Client: I have a 63-residue minibinder against the universal stress protein UspA from Haloferacales.

The target sequence is: MAYDRIVVATEGSPCANRGVERAIDLAAESGATVHAVYVVDQGIGRPGDWDIVVERQEAEGEDALDTVGDMGAEAGVEVEKHLRRGQPAEQIVGFTEGIDADLIVMGTCGRSGFDRFRHAGSTTERVLRRSSVPVLAVPPDEST

The starting design is: SRRATLILRKANGTVRITGEKEEIVDIFLEELEEYYEALENGTPSELPIREFELVPYDEEDLQ

The predicted pose of the binder on its target:
């Protein structure tokens, strides 16, 4: 099927790049635009001078989004970059609905999850449960 | 009720599992965790899973 708008969620990790590569390949095949989304989780109830953590996440997000843009340019694929703030799954799903996107692509390298599904991570689980459009998860392969 | 299809794309073909969405999401996550465990234990699957896709839909929307 042809896609028109593909959302790819990136956390700036090397593992997230596999999802980005797949999204760009799909977009190149269908003429779609890739919407790269990075979500800064601003933390709640943090004491003291922890604004430095938020500023670092924003800088990392900008770098990650720039990398996706470069990968898109190399492949002749239009990439729009989106730095969002808030709860990651809510922002990913809400953004996807807001632009009427056709697909969410995620790389699954979440080693931060502690719940029932440690490797998928809590963001992936929440996106799967909330999304009204297809979600494509791209796991690492043996060569990594 | 909400439904979904899990699509597992493997080297030798594609597996499709359809059912109630919450159950299919649980299966999706269980399959993903099993895949990671095989990688961590140095016992990679003979049929590696390349992609996991969840396709949600409402059965009423198909009528």
């Amino acid at each position: 099927m042809a896609y028109d708008r593909i959302v790819v969620a990136t956390e700036g990790s090397p593992c997230a790049n596999r999802g980005v590569e797949r999204a760009i390949d799909l977009a190149a095949e269908s003429g779609a635009t890739v919407h790269a989304v990075y979500v800064v989780d601003q933390g709640i109830g943090r004491p003291g001078d922890w604004d430095i953590v938020v500023e670092r996440q924003e800088a990392e997000g900008e770098d990650a989004l720039d990398t996706v843009g470069d990968m898109g340019a190399e492949a002749g694929v239009e990439v729009e970059k989106h730095l969002r703030r808030g709860q990651p799954a809510e922002q990913i799903v809400g953004f996807t609905e807001g632009i009427d996107a056709d697909l969410i692509v995620m790389g699954t390298c979440g080693r931060s999850g502690f719940d029932r599904f440690r490797h998928a991570g809590s963001t992936t689980e929440r996106v799967l449960r909330r999304s009204s459009v297809p979600v494509l998860a791209v796991p690492p392969d043996e060569s990594t | 009720s909400r439904r979904a299809t899990l699509i597992l794309r493997k080297a030798n073909g594609t597996v499709r599992i359809t059912g109630e969405k919450e159950e299919i999401v649980d299966i999706f996550l269980e399959e993903l965790e099993e895949y990671y465990e095989a990688l961590e234990n140095g016992t990679p699957s003979e049929l590696p899973i390349r992609e996991f896709e969840l396709v949600p839909y409402d059965e009423e929307d198909l009528q």

How does the binder sit?

Consultant: Every structure and binding change here is a computer prediction, with no laboratory measurement behind it. The binder's first helix lies across the target, with E22 and D26 forming salt bridges to target R129, and V25, F28 and L29 gathered around target L128. Farther along, this helix meets the target loops bearing T108, H119 and P140. The binder's third strand pairs with a target strand, through backbone hydrogen bonds from F52 to target A137 and from L54 to target V135. This design is our reference until a variant outranks it.

Client: Binder Y36, in the helix, hydrogen-bonds to target T108 and the C109 backbone, and rests against H119 and P140. Could Y36→V weaken the interaction?

Consultant: Unlikely; it is predicted to strengthen it. Valine gives up the hydrogen bonds and only grazes target P140, so the contacts don't explain the gain. Perhaps tyrosine is too bulky beside these loops. This variant becomes the reference.

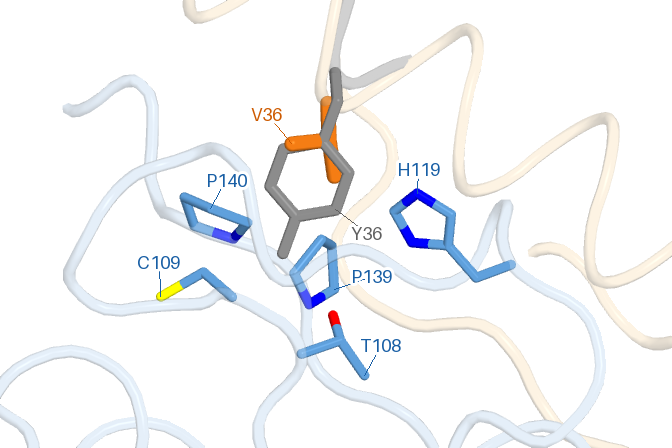
Y36→V near target T108, C109, H119 and P140, with the old side chain gray, the new one orange and target residues blue. Each close-up shows one of several predicted models, with close polar atoms joined by dashes; only those that persist from model to model count as bonds in the text.

Client: In the same helix, V25 touches target L128 and R129, and F28 touches target L128 and A137. Would a variant with V25→I and F28→Y bind more weakly than the reference, or more strongly?

Consultant: More weakly, by prediction. Both keep their partners, and Y28 adds a hydrogen bond to the target A137 backbone, but binder K21 loses its hold on target R129 and S131. Extra bulk or a hydroxyl in this nonpolar patch may shift the helix, though the swaps can't be judged separately here. Neither is kept.

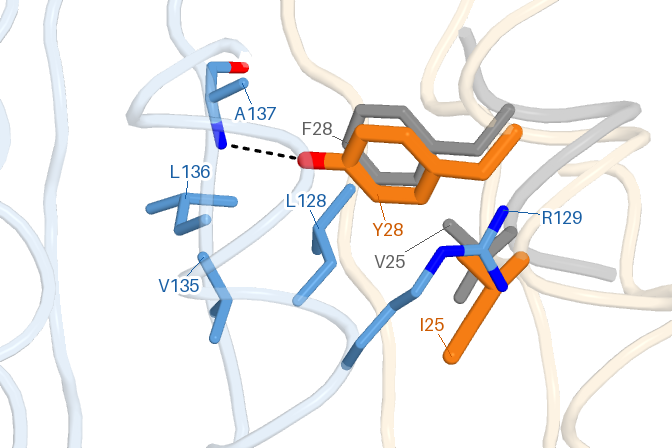
V25→I and F28→Y beside target L128, R129 and A137.

Client: Helix residue E33 forms a salt bridge with target R118, while binder loop residue S45 has no lasting contact. Do E33→D and S45→P push affinity up or down?

Consultant: Up, the prediction says, and both enter the reference. D33 keeps the salt bridge and P45 stays off the target, so the contacts offer no clear reason. A shorter acid or a stiffer loop might reduce the flexibility lost on binding.

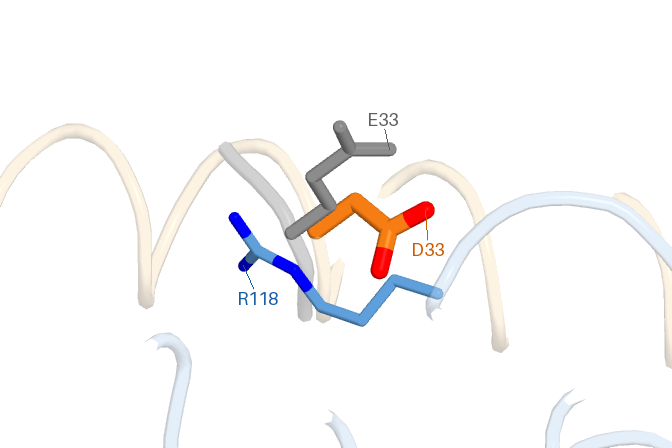
E33→D beside target R118.

Client: On the binder strand, F52 and L54 make those backbone bonds and also lean on target P139 and L128, respectively. Do F52→W and L54→K compromise recognition?

Consultant: Yes, predicted recognition is severely compromised, and the binder can no longer be placed reliably. Lysine would bring a charge against nonpolar target L128, and tryptophan may crowd the paired strands. Either could be responsible, and both are dropped.

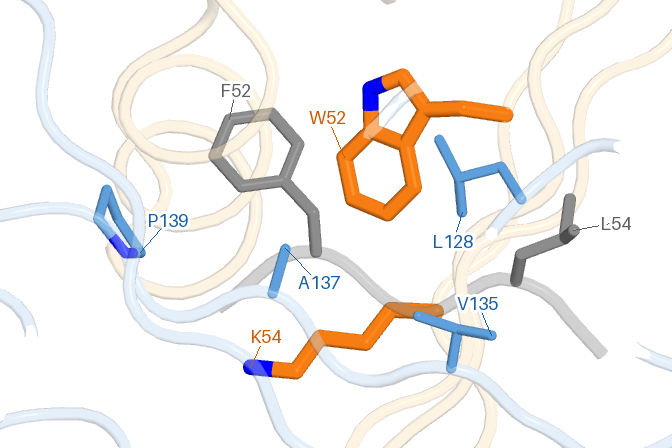
F52→W and L54→K laid onto the reference pose, near target L128, V135, A137 and P139.

Client: Binder R2 lies in a loop, without a stable target contact. Is R2→N enhancing, neutral or detrimental for affinity?

Consultant: Neutral, as modelled. Asparagine doesn't engage the target either, which probably explains the indifference. The reference keeps R2.

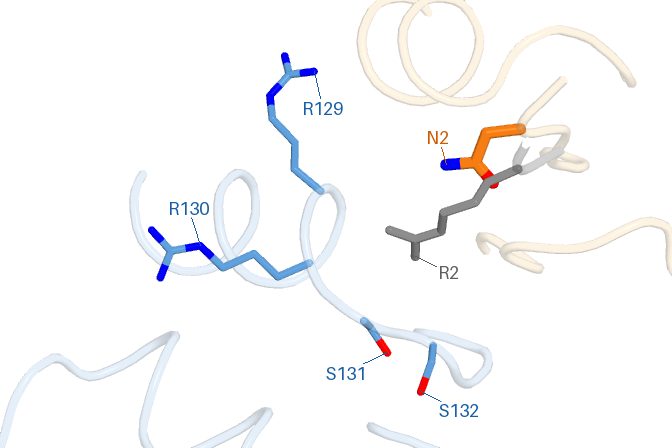
R2→N, shown with target R129, R130, S131 and S132.

Client: Assume R2→S were introduced along with V36→E, where valine only brushes target T108 and P140. Is binding predicted to drop?

Consultant: No, it's predicted to stay level. S2 remains uninvolved, while E36 hydrogen-bonds to target T108, H119 and the G110 backbone. Those bonds may only repay the cost of stripping water from the acid. The reference stands.

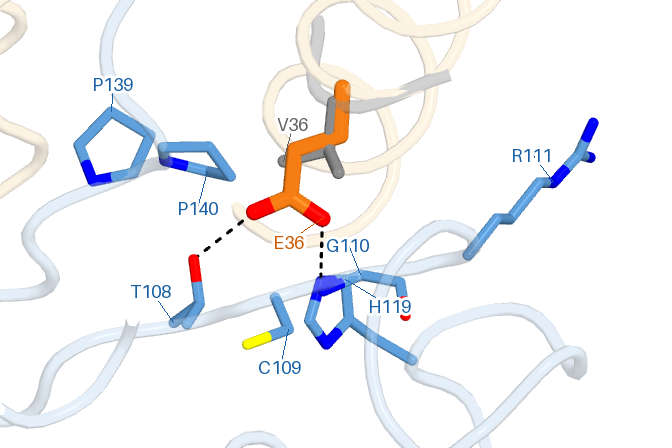
V36→E among target T108, G110, H119 and P140.

Client: Helix residue K21 hydrogen-bonds to the target backbone at L128, R129 and S131. Could K21→F, together with V36→H at that lightly engaged valine, weaken the interaction?

Consultant: Unlikely; it is expected to stay similar. F21 loses the hydrogen bonds but still lies against target R129, and H36 bonds to target T108 while touching F117 and P140. Both sites may be tolerant, or a loss may cancel a gain. Neither swap is carried forward.

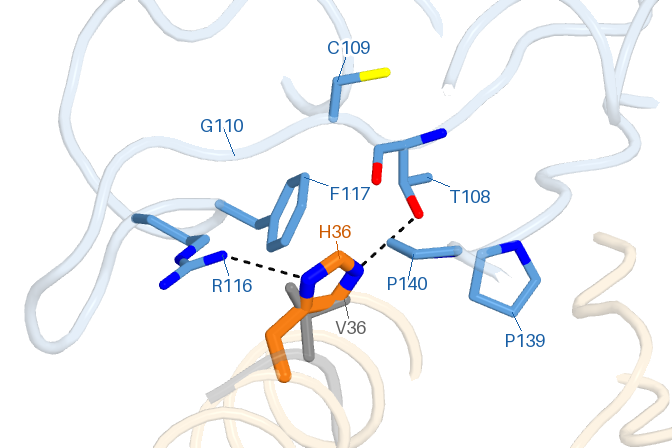
V36→H near target T108, F117 and P140.

Client: On the binder strand, E51 forms a salt bridge with target R22, and both E51 and E53 touch target L136. Would a variant with E51→R and E53→H bind more weakly or more strongly?

Consultant: Far more weakly, according to the prediction. Both still reach target L136, but R51 puts a positive charge close to target R22. Repulsion replacing attraction is the likely cause, although H53 may contribute. The reference keeps both glutamates.

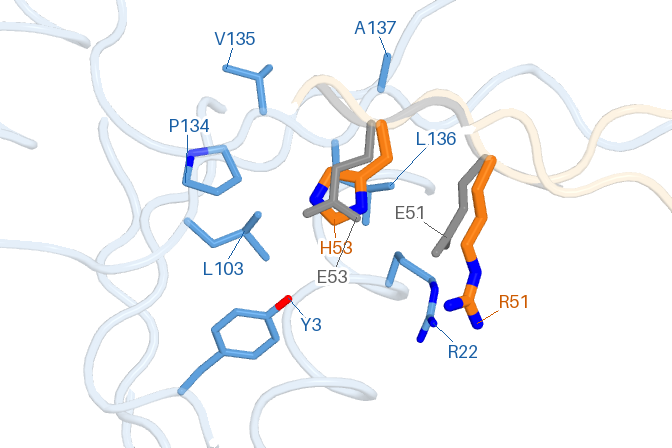
E51→R and E53→H near target R22 and L136.

Client: Helix residue E40 just skims target R111. In your opinion, does E40→D move affinity up or down?

Consultant: In neither direction, the prediction suggests. D40 skims target S112 instead, and such marginal contact probably counts for little with either acid. E40 stays.

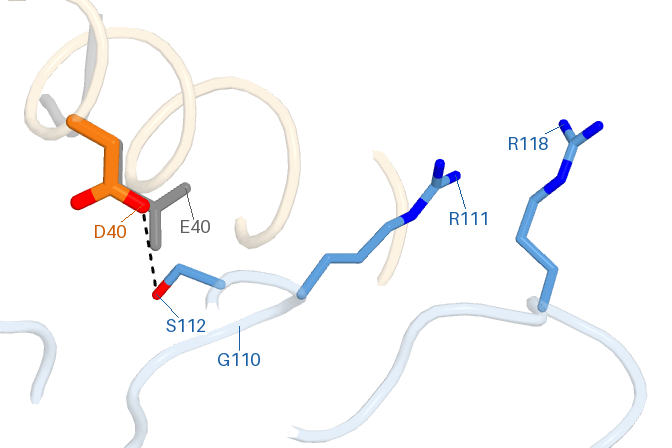
E40→D near target R111 and S112.

Client: Binder V36 still only brushes target T108 and P140, and binder loop residue P44 has no persistent contact in the reference. Do V36→D and P44→L compromise recognition?

Consultant: No, predicted recognition improves, and this becomes the reference. D36 hydrogen-bonds to target H119, and L44 rests against target E142. Binder D33 and Y35 also gain bonds to the target backbone, at H119 and P140 respectively. This end of the helix may be better seated against the loops, but neither swap can claim the credit alone.

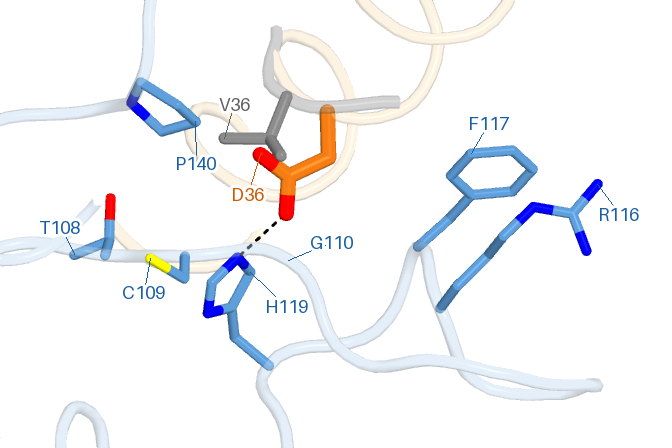
V36→D near target T108, H119 and P140.

Client: Assume F28→Y and D36→L were introduced, changing the ring against target L128 and A137 and the acid bonded to target H119. Is binding predicted to drop?

Consultant: Yes, it's predicted to drop sharply, leaving no dependable binding position from which to read contacts. Tyrosine at 28 has now appeared in two losing variants, which casts suspicion on its hydroxyl, but this pair alone can't separate it from the leucine. The reference is unchanged.

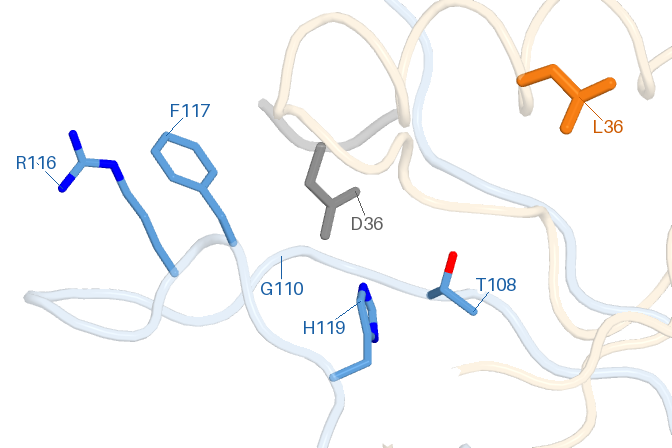
D36→L laid onto the reference pose, near target T108, G110 and H119.

Client: Binder V25 sits against target L128 and R129. Could V25→S weaken the interaction?

Consultant: Unlikely; computed binding stays similar. Serine hardly reaches those residues, but binder L29 regains a contact with target L128 that the reference lacks, which may compensate. V25 is retained.

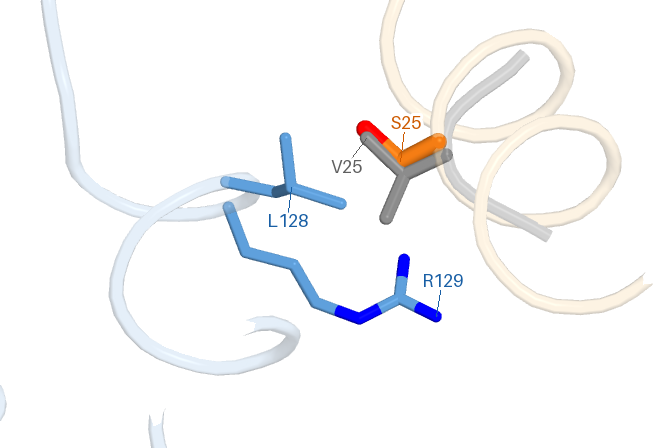
V25→S beside target L128 and R129.

Client: Would D36→L alone, replacing the binder acid that bonds to target H119, give weaker or stronger binding than the reference?

Consultant: Probably neither; they are predicted to be roughly equal, so D36 stays. Leucine trades the hydrogen bond for contact with target G110 and P140, so that bond seems dispensable. This also points to F28→Y as the cause of the sharp drop when the two were paired, at least alongside L36.

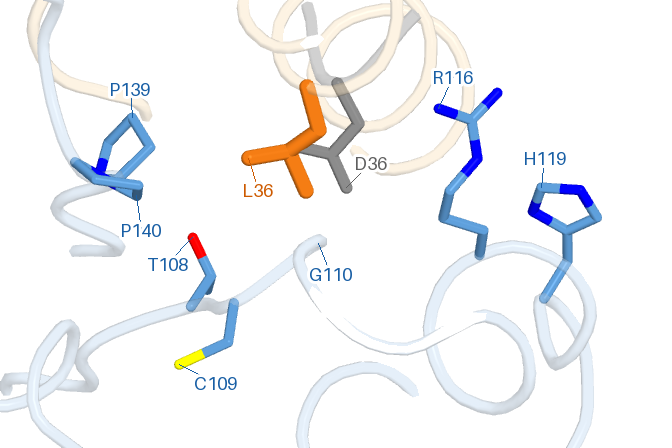
D36→L among target G110, H119 and P140.

Client: Back on the strand, E51 pairs with target R22 and, like E53, touches target L136. Do E51→F and E53→L push affinity up or down?

Consultant: Neither way, as modelled, and they aren't adopted. The salt bridge goes, but F51 lies against target R22, and both new residues touch target L136. Nonpolar contact may stand in for the charge pair. That suggests the R51 and H53 variant suffered from more than a missing bridge, plausibly from repulsion.

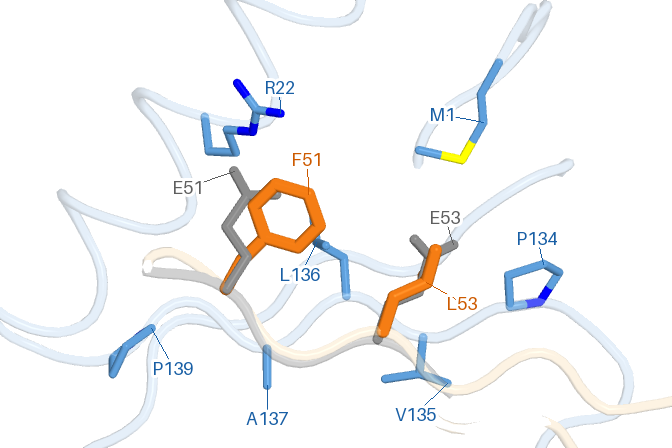
E51→F and E53→L near target R22 and L136.

Client: Binder F28 nestles against target L128 and A137. Does F28→W compromise recognition?

Consultant: Yes, predicted recognition is compromised. Tryptophan keeps those partners and also reaches target V135, but the added contact brings no advantage. The site probably fits phenylalanine closely, with little room for a larger or more polar ring, which agrees with the tyrosine variants. F28 stays.

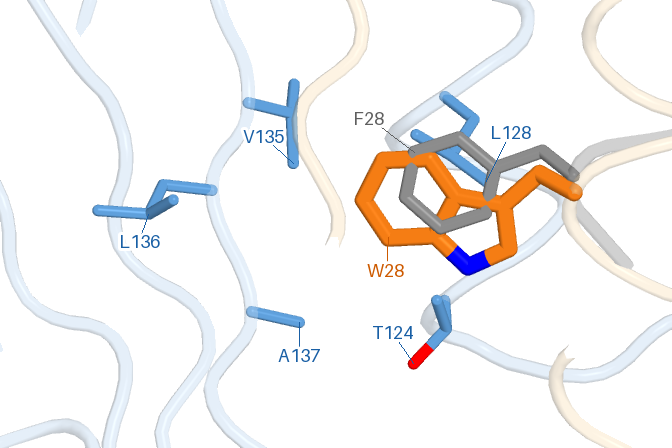
F28→W beside target L128, V135 and A137.

Client: Helix residue D33 touches target F117 and R118 and bonds to the H119 backbone. How would you classify D33→E: enhancing, neutral or detrimental?

Consultant: Neutral in the prediction, so D33 remains. Glutamate loses those contacts but settles against target H119. Either acid seems to serve, hinting that S45→P mattered in the earlier paired gain, although the surroundings have since changed.

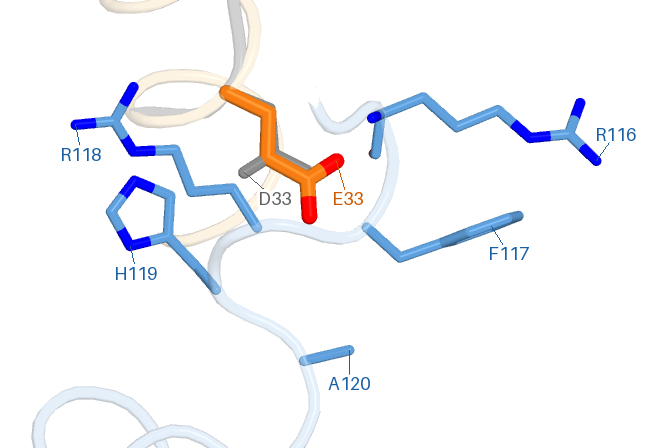
D33→E near target F117, R118 and H119.

Client: Which design comes out best overall?

Consultant: The one that differs from the start by E33→D, Y36→D, P44→L and S45→P. It is predicted to bind far better than the starting design, with a confidently modelled interface.

Its sequence is: SRRATLILRKANGTVRITGEKEEIVDIFLEELDEYDEALENGTLPELPIREFELVPYDEEDLQ

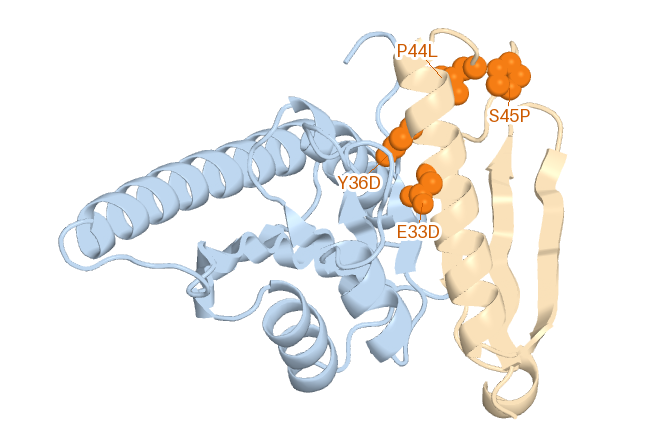
The whole final complex, with the target pale blue, the binder pale orange and side chains that differ from the start as orange spheres.

Client: What does this target want from a binder?

Consultant: The predictions favor a nonpolar center beside a paired strand: binder F28 against target L128 and A137, with F52 and L54 bonded along the target's backbone. Keep phenylalanine at 28, avoiding tyrosine and tryptophan, and avoid combining a bulkier ring at 52 with a charge at 54.

Around that center, they favor side chains that suit the target's arginines. Binder E22 and D26 pair with target R129, though no variant tests them. Near target R22 and L136, binder positions 51 and 53 accept either glutamates or a nonpolar pair, while a positive charge at 51 looks best avoided.

Toward the target's loops there is more freedom. Binder position 33 takes either acid, and 36 accommodates several residues smaller than tyrosine, polar or not. L44 and P45 are worth keeping, although each arrived with another swap, while positions 2, 25 and 40 tolerate modest changes. At 28 and 36 especially, the predictions seem to favor a side chain that fits over one that simply adds contacts.